Reshaping an antibody against an Azospirillum SPOR domain

The starting design is an antibody Fv that sits against a helix, the loop after it and the neighbouring strands of a SPOR domain-containing protein from an unclassified Azospirillum. Every structure and every effect on binding here comes from a computer model's assessment of the interface, not from measurement.

The target sequence: RAAPAATPAPTPAVVGGSGGWRVQLASVRSEGEAAAEWRRLAGRHSDALGGLSMHVAKVDLGPKGVFYRVQGAGADEARAKSVCAQLRAQNVGCVVVRP

The starting design: VH: EVQLQESGPSLVKPSQTLSLTCSVTGDSIRRHAYSWIRKFPGNKLEYMGYISGSGMTAYHPSLKSRISITRDTSKNQHYLQLSSVTTEDTATYYCANDALDYWGEGTLVTVSA VL: DIVLTQSPATLSVTPGDSVSLSCRASQSVLKFLHWYQQKSHESPRLLIKYISTLESGIPSRFSGSGSGTDFTLSINSVETEDFGMYFCQQGFDYIYTFGGGTKLEIK

The two are predicted to dock like this:
Amino acid sequence: RAAPAATPAPTPAVVGGSGGWRVQLASVRSEGEAAAEWRRLAGRHSDALGGLSMHVAKVDLGPKGVFYRVQGAGADEARAKSVCAQLRAQNVGCVVVRP
Amino acid sequence: EVQLQESGPSLVKPSQTLSLTCSVTGDSIRRHAYSWIRKFPGNKLEYMGYISGSGMTAYHPSLKSRISITRDTSKNQHYLQLSSVTTEDTATYYCANDALDYWGEGTLVTVSA
Amino acid sequence: DIVLTQSPATLSVTPGDSVSLSCRASQSVLKFLHWYQQKSHESPRLLIKYISTLESGIPSRFSGSGSGTDFTLSINSVETEDFGMYFCQQGFDYIYTFGGGTKLEIK
């Protein structure tokens, strides 16, 4: 979980964690791959992803198997949309994830 | 420099599945997201969806039940499949990177009995 | 979907004229508004990204302006190679949309 906003925050839903809006950047096959992909993307796109925390969501898709969704957490709606628009303009896949 | 080239049949019958290939050179499809766009007669452009460098997809809601975008990273190709086509699917189909600054030449697909 | 409305649908001009093409968005797209040119039998070509940033290789007679919901593409002293279709595109929403286009044609 990345650090939430340190200033007096008006809403707990944007605290860096599972309660706020997220951006989904990738879907990979292991936790190790997820952590590596987050570090790569956050490093290369620090302007867009700075201040968001890594969140990995494990999803079991039955016959398709288990996936690990690489997400940046701690955004509000406007930030999540702007982050995805900025990343997609650089050919980085991104989906806004509602709380 | 990234180059993209579409290929596939130019004529498809109603109710069949339209299948197109986008071949990418100058970039690895594992690194970036790529998109499909189509242009209808009358110059209307429609964004169809994309596939990310990790294989994550997103589709236009109006196409979601009929569209599939897949890839083969060893061939550096991605693929569009559109099922249950009708004459309303007649269009020029383009592949592009998702920033839409590199486009293929486009391929006209006519859906006709 | 975010609807982009372009006007006019057609502009008939003589080479040397200066023109402005309008694009209006149904809701704010922030800075994520881009302009494309498409000539007959060609693929779309990116002209301007992020409202006003000229793509590499695009002549300086092209410029863009606007904010939020109202955007303008300007061509100072139209040249014969400029005739064709012009589209705006929003990259803000996860499903991109395009305007209906403005046809720039010789008078």

Binder residues carry H: for the heavy chain or L: for the light chain, numbered sequentially along each chain rather than by an antibody scheme. Residues without a prefix belong to the target.

At the outset, the target's Arg88 is surrounded by H:Tyr47, H:Tyr50, H:Asp98, L:Tyr94 and L:Tyr96. Asn91, in the loop, hydrogen bonds with the backbone of H:Ala33, H:Asp98 and H:Ala99. CDR-H2 reaches the strand from Gln24 to Ser27, while L:Phe32 and L:Phe92 lie along the helix. Each mutant is compared with the parent sequence, meaning the best design up to that point.

What does L:G91L do in CDR-L3? It is predicted to diminish binding. The glycine only grazes Ala85 on the helix, and with leucine there the model cannot place the antibody reliably. A likely reading is that there is too little room for a branched side chain, or that the loop needs glycine's backbone freedom.

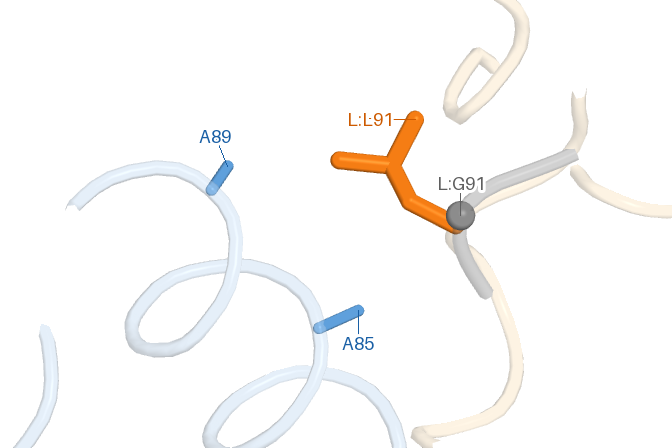
L:G91L laid onto the parent's pose near Ala85 and Ala89, with the old side chain in gray, the new one in orange and target residues in blue. Only one of the repeated predictions is pictured each time, with dashes for its possible hydrogen bonds; the text follows the consensus of the predictions, so the two can differ.

What if the same mutation is paired with one in CDR-H3, as H:N97Q + L:G91L? Predicted binding falls sharply. H:Asn97 rests against Asn91 in the parent, while the mutant again has no dependable pose. Glutamine keeps the amide but holds it one carbon farther out. The drop exceeds that of L:G91L alone, suggesting that the extra length adds a cost, although H:N97Q is never tried by itself.

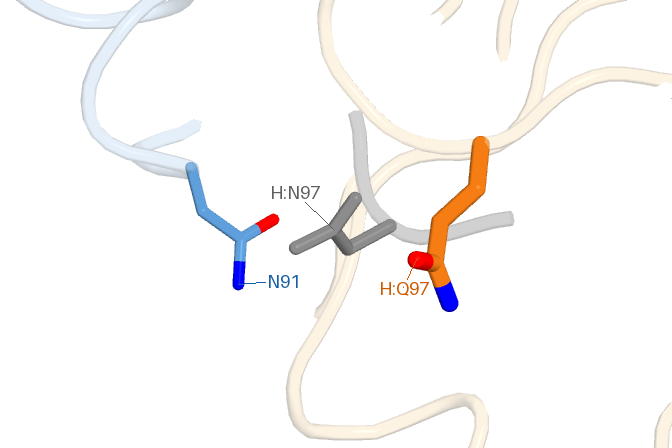
H:N97Q beside the target's Asn91.

How does L:Y96M fare in CDR-L3? Predicted binding is about the same. The tyrosine lies against Arg88, whereas methionine only brushes it. Aromatic rings often make good partners for arginine, but this one appears replaceable by another sizeable, uncharged side chain. The parent keeps its tyrosine.

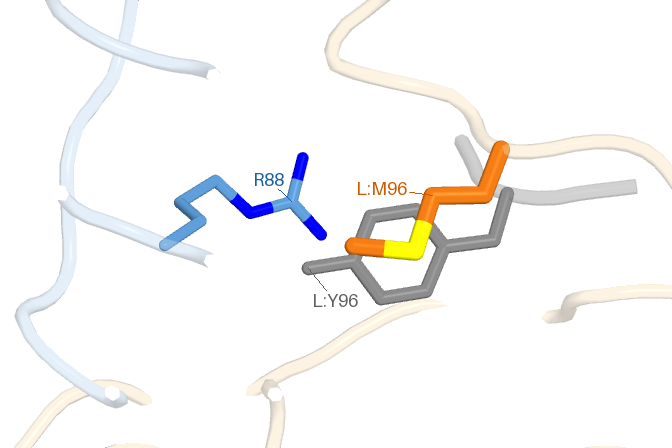
L:Y96M next to Arg88.

What about L:F92R, in the same loop? This mutation is predicted to diminish binding greatly. The phenylalanine leans on Lys81, and the arginine mutant finds no convincing pose. Lysine's long hydrocarbon stem can support a ring, so the swap plausibly gives up nonpolar contact while bringing positive charges together.

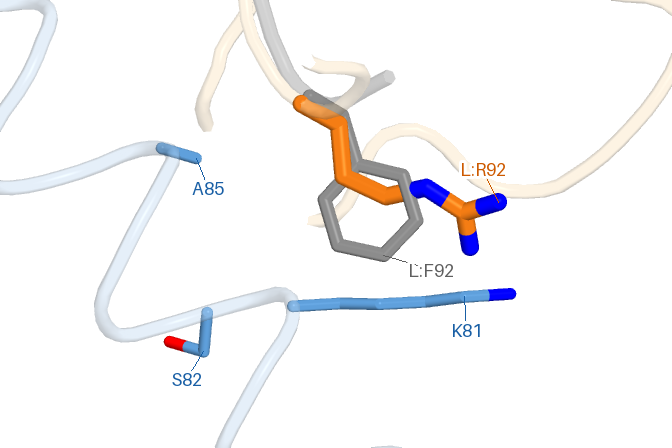
L:F92R laid onto the parent's pose near Lys81, Ser82 and Ala85.

What comes of L:Y94D, also in CDR-L3? It is predicted to boost binding, and the mutant becomes the parent sequence. The backbone hydrogen bond to Arg88 survives, and the aspartate adds contact with Val96. A smaller polar residue may fit this strand edge more comfortably than a bulky ring.

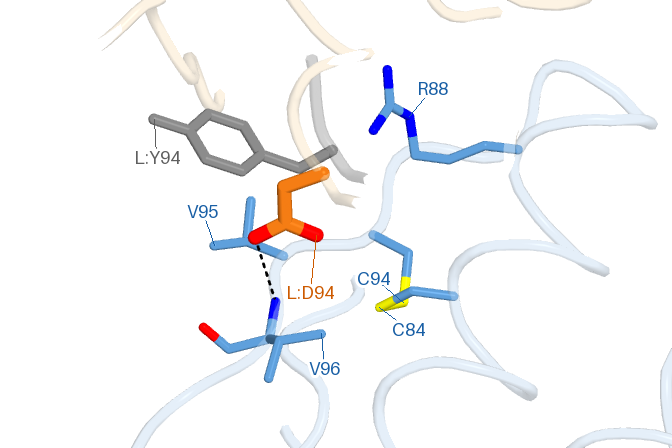
L:Y94D among Cys84, Arg88, Cys94, Val95 and Val96.

How does the interface respond to H:Y50K in CDR-H2? The model predicts much weaker binding. The tyrosine lies against Arg88 and hydrogen bonds to the backbone of Cys94. Lysine does neither and puts a positive charge near the arginine, where repulsion is a likely cost. The light chain picks up backbone bonds to Arg88, but H:Tyr47 loses its bond to that residue, H:Ala33 lets go of Asn91, and H:Met56 leaves Gly93.

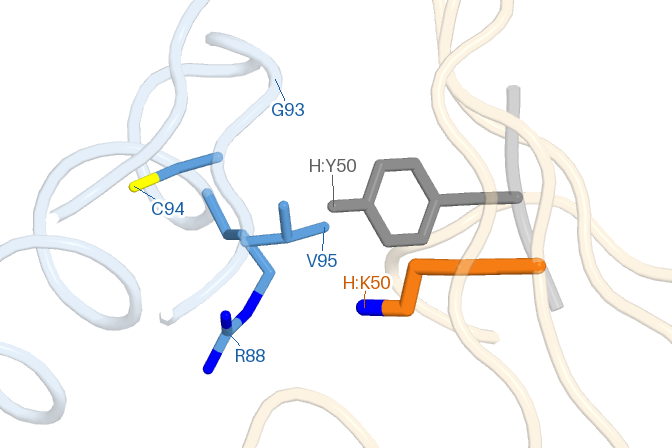
H:Y50K with Arg88, Gly93, Cys94 and Val95.

What happens with H:D98N in CDR-H3? A boost in binding is predicted, so this mutation joins L:Y94D in the parent. The aspartate forms a salt bridge with Arg88. Asparagine instead nestles against the arginine and hydrogen bonds to both its side chain and its backbone, while the backbone link to Asn91 stays. Burying a charge means stripping away its water, and a salt bridge does not always repay that cost. A neutral side chain may simply suit this spot better.

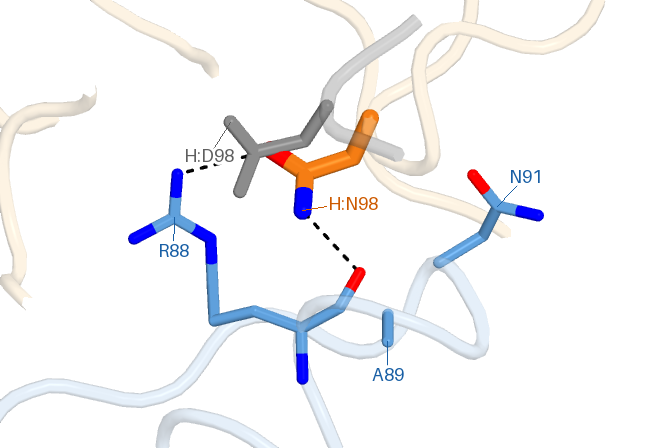
H:D98N near Arg88, Ala89 and Asn91.

What is the effect of H:A33T in CDR-H1? It is predicted to diminish binding, and alanine stays. Threonine preserves the backbone-to-backbone bond with Asn91, presses against that residue, and adds hydrogen bonds to the backbone of Asn91 and Gly93. Meanwhile H:Ala99 loses touch with Ala89. The branched side chain may nudge CDR-H3 away from the helix, though the contacts alone do not settle why the result is poorer.

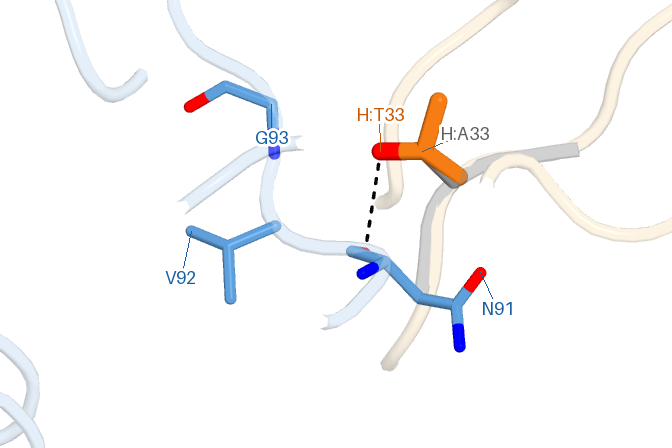
H:A33T beside Asn91, Val92 and Gly93.

And H:M56T, in CDR-H2? Binding is predicted to diminish steeply. Methionine stretches across Gln24, Leu25, Ala26 and Gly93, and with threonine the model no longer settles on a trustworthy complex. A long, flexible, nonpolar side chain can mould itself to this surface, which short, polar threonine probably cannot cover.

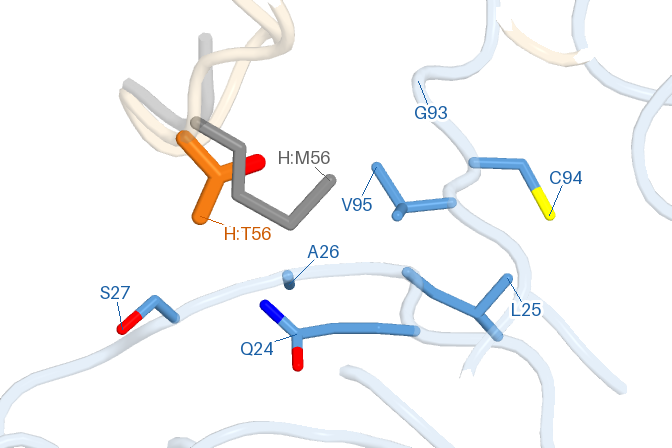
H:M56T by the Gln24 to Ser27 strand and Gly93, Cys94 and Val95.

What follows from H:S52T + L:Y96E, spanning CDR-H2 and CDR-L3? The pair is predicted to diminish binding substantially. Threonine makes firmer contact with Gly93 than serine does, and glutamate replaces the tyrosine's contact with Arg88 by a salt bridge. The light chain also gains backbone bonds to the arginine. However, H:Tyr47 loses its bond to Arg88, H:Asn98 loses its bond to that residue's backbone, and H:Met56 slips off Gly93. Neither mutation can be blamed individually, but a new salt bridge evidently does not guarantee a better prediction.

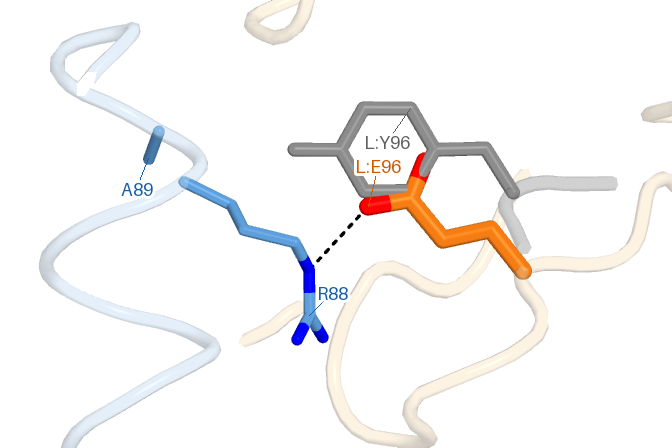
L:Y96E near Arg88 and Ala89.

What does the opposite charge do there, in L:Y96K alone? It too brings a large predicted loss of binding. Lysine sits close to Arg88, like charge against like. The backbone of L:Gly91, L:Phe92 and L:Asp93 now bonds to the arginine, while H:Tyr47, H:Tyr50 and H:Asn98 each lose an interaction with it. Since methionine is tolerated here, the charge is a likelier culprit than the missing ring.

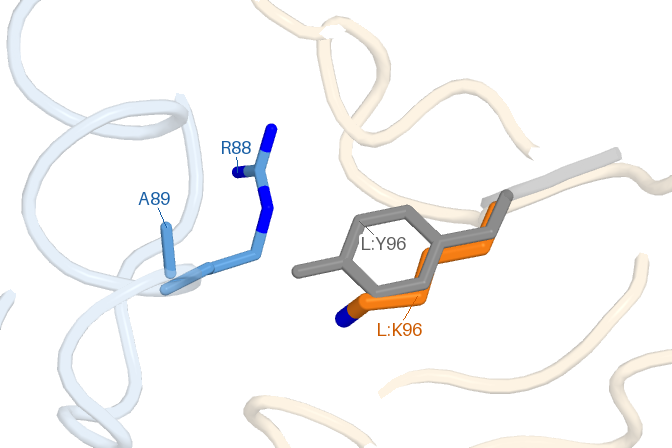
L:Y96K near Arg88 and Ala89.

Where does H:R31K, in CDR-H1, leave the design? Predicted binding is essentially unchanged, and the parent is retained. Arginine and lysine both make only glancing contact with Asn91, as one might expect of a conservative swap at the rim of an interface.

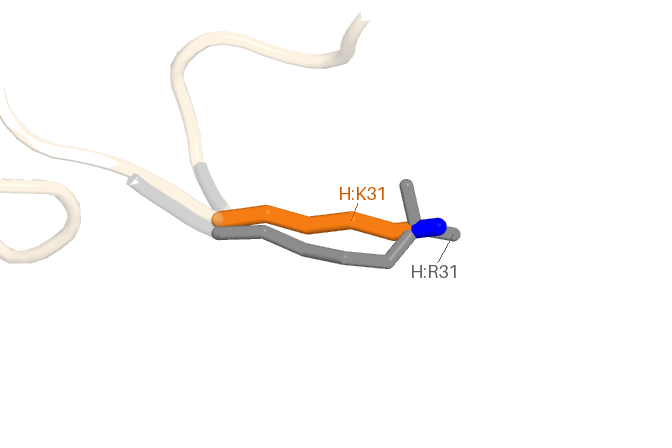
H:R31K, with no target residue near enough to be drawn.

How does H:S54K + L:F92E turn out? Together they are predicted to diminish binding heavily. In CDR-H2, the serine touches Ala26 and hydrogen bonds to the backbone of Ser27. Lysine keeps Ala26 and reaches Glu37 but drops that bond, and H:Met56 loses its own contact with Ala26. In CDR-L3, glutamate merely skims Lys81 and Ala85, forming no salt bridge to replace the ring's contact. New hydrogen bonds from L:Asp94 and L:Tyr96 do not compensate. Either mutation could be responsible, though both mutants that remove L:Phe92 do badly.

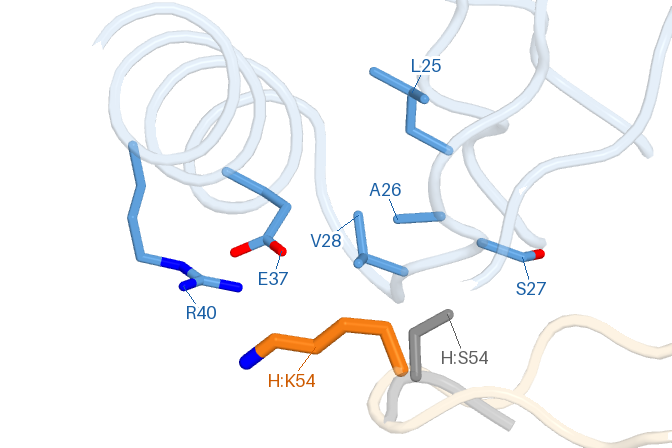
H:S54K with Ala26, Ser27, Glu37 and Arg40 among the surrounding target residues.

What does L:D94Q make of a position already changed once? The predicted effect on binding is negligible, so aspartate remains. Glutamine keeps the backbone bond to Arg88 and adds a hydrogen bond to the backbone of Cys94. Because a neutral amide does about as well, the earlier gain probably owes more to replacing tyrosine with a smaller polar residue than to negative charge.

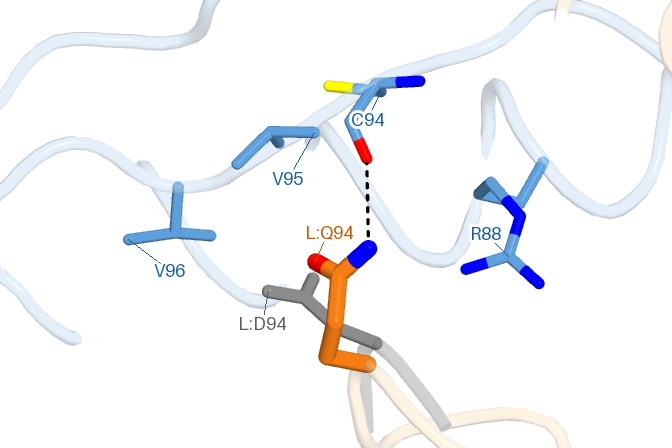
L:D94Q among Arg88, Cys94, Val95 and Val96.

What about H:A58L + H:N98L, in CDR-H2 and CDR-H3? The combination is predicted to boost binding and becomes the parent. H:Ala58 has no consistent target contact, whereas leucine reaches Val95, a natural hydrophobic partner. H:Leu98 gives up the asparagine's hydrogen bonds to Arg88 but lies against both Arg88 and Asn91, keeping the backbone bond to the latter. The arginine loses its contacts with H:Tyr47, H:Tyr50 and the backbone of L:Asp94, and bonds instead to the backbone of L:Gly91, L:Phe92 and L:Asp93. Similar bonds appear in poorer mutants, so they cannot explain the gain alone. Added nonpolar contact is a plausible cause, but the two leucines are not tested separately.

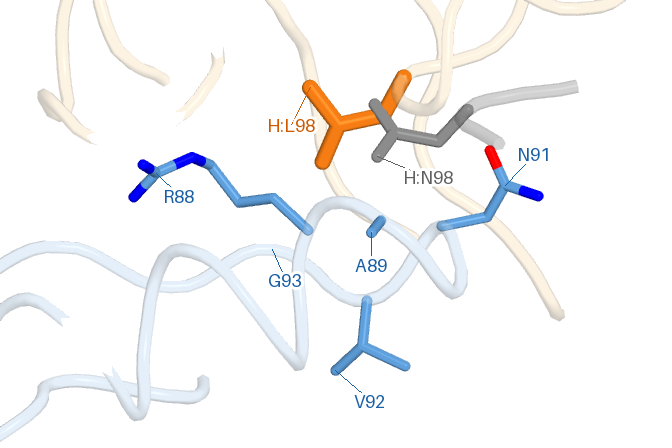
H:N98L near Arg88, Ala89, Asn91, Val92 and Gly93.

That mutant is the best design overall. It differs from the start by H:A58L + H:D98L + L:Y94D and is predicted to bind far better, with a confidently modelled interface in which L:Asp94 now forms a salt bridge with Arg88.

The final design: VH: EVQLQESGPSLVKPSQTLSLTCSVTGDSIRRHAYSWIRKFPGNKLEYMGYISGSGMTLYHPSLKSRISITRDTSKNQHYLQLSSVTTEDTATYYCANLALDYWGEGTLVTVSA VL: DIVLTQSPATLSVTPGDSVSLSCRASQSVLKFLHWYQQKSHESPRLLIKYISTLESGIPSRFSGSGSGTDFTLSINSVETEDFGMYFCQQGFDDIYTFGGGTKLEIK

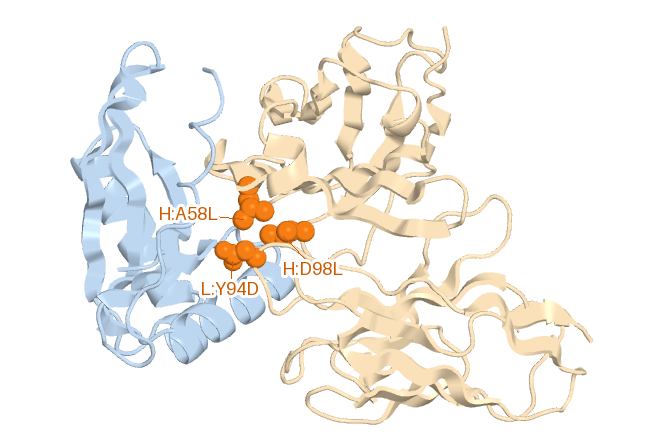
The whole final complex, with the target in pale blue, the binder in pale orange and the side chains that differ from the start as orange spheres.

For this target, the predictions favor a binder built around Arg88 and Asn91. Arg88 is best met with uncharged side chains at H:98 and L:96, backbone hydrogen bonds from CDR-L3, and aspartate or glutamine at L:94. Asn91 is held by the backbone of H:33, H:98 and H:99, with alanine preferred to threonine at H:33 and asparagine the safer choice at H:97. Along the strands and loop, the favored set is tyrosine at H:50, serine at H:54, methionine at H:56 and, as tested alongside H:Leu98, leucine at H:58. Against the helix, keep glycine at L:91 and phenylalanine at L:92. Avoid positive charge beside Arg88 or Lys81, extra bulk at H:33 or L:91 and a short polar residue at H:56, and do not assume that an added salt bridge or hydrogen bond will improve predicted binding.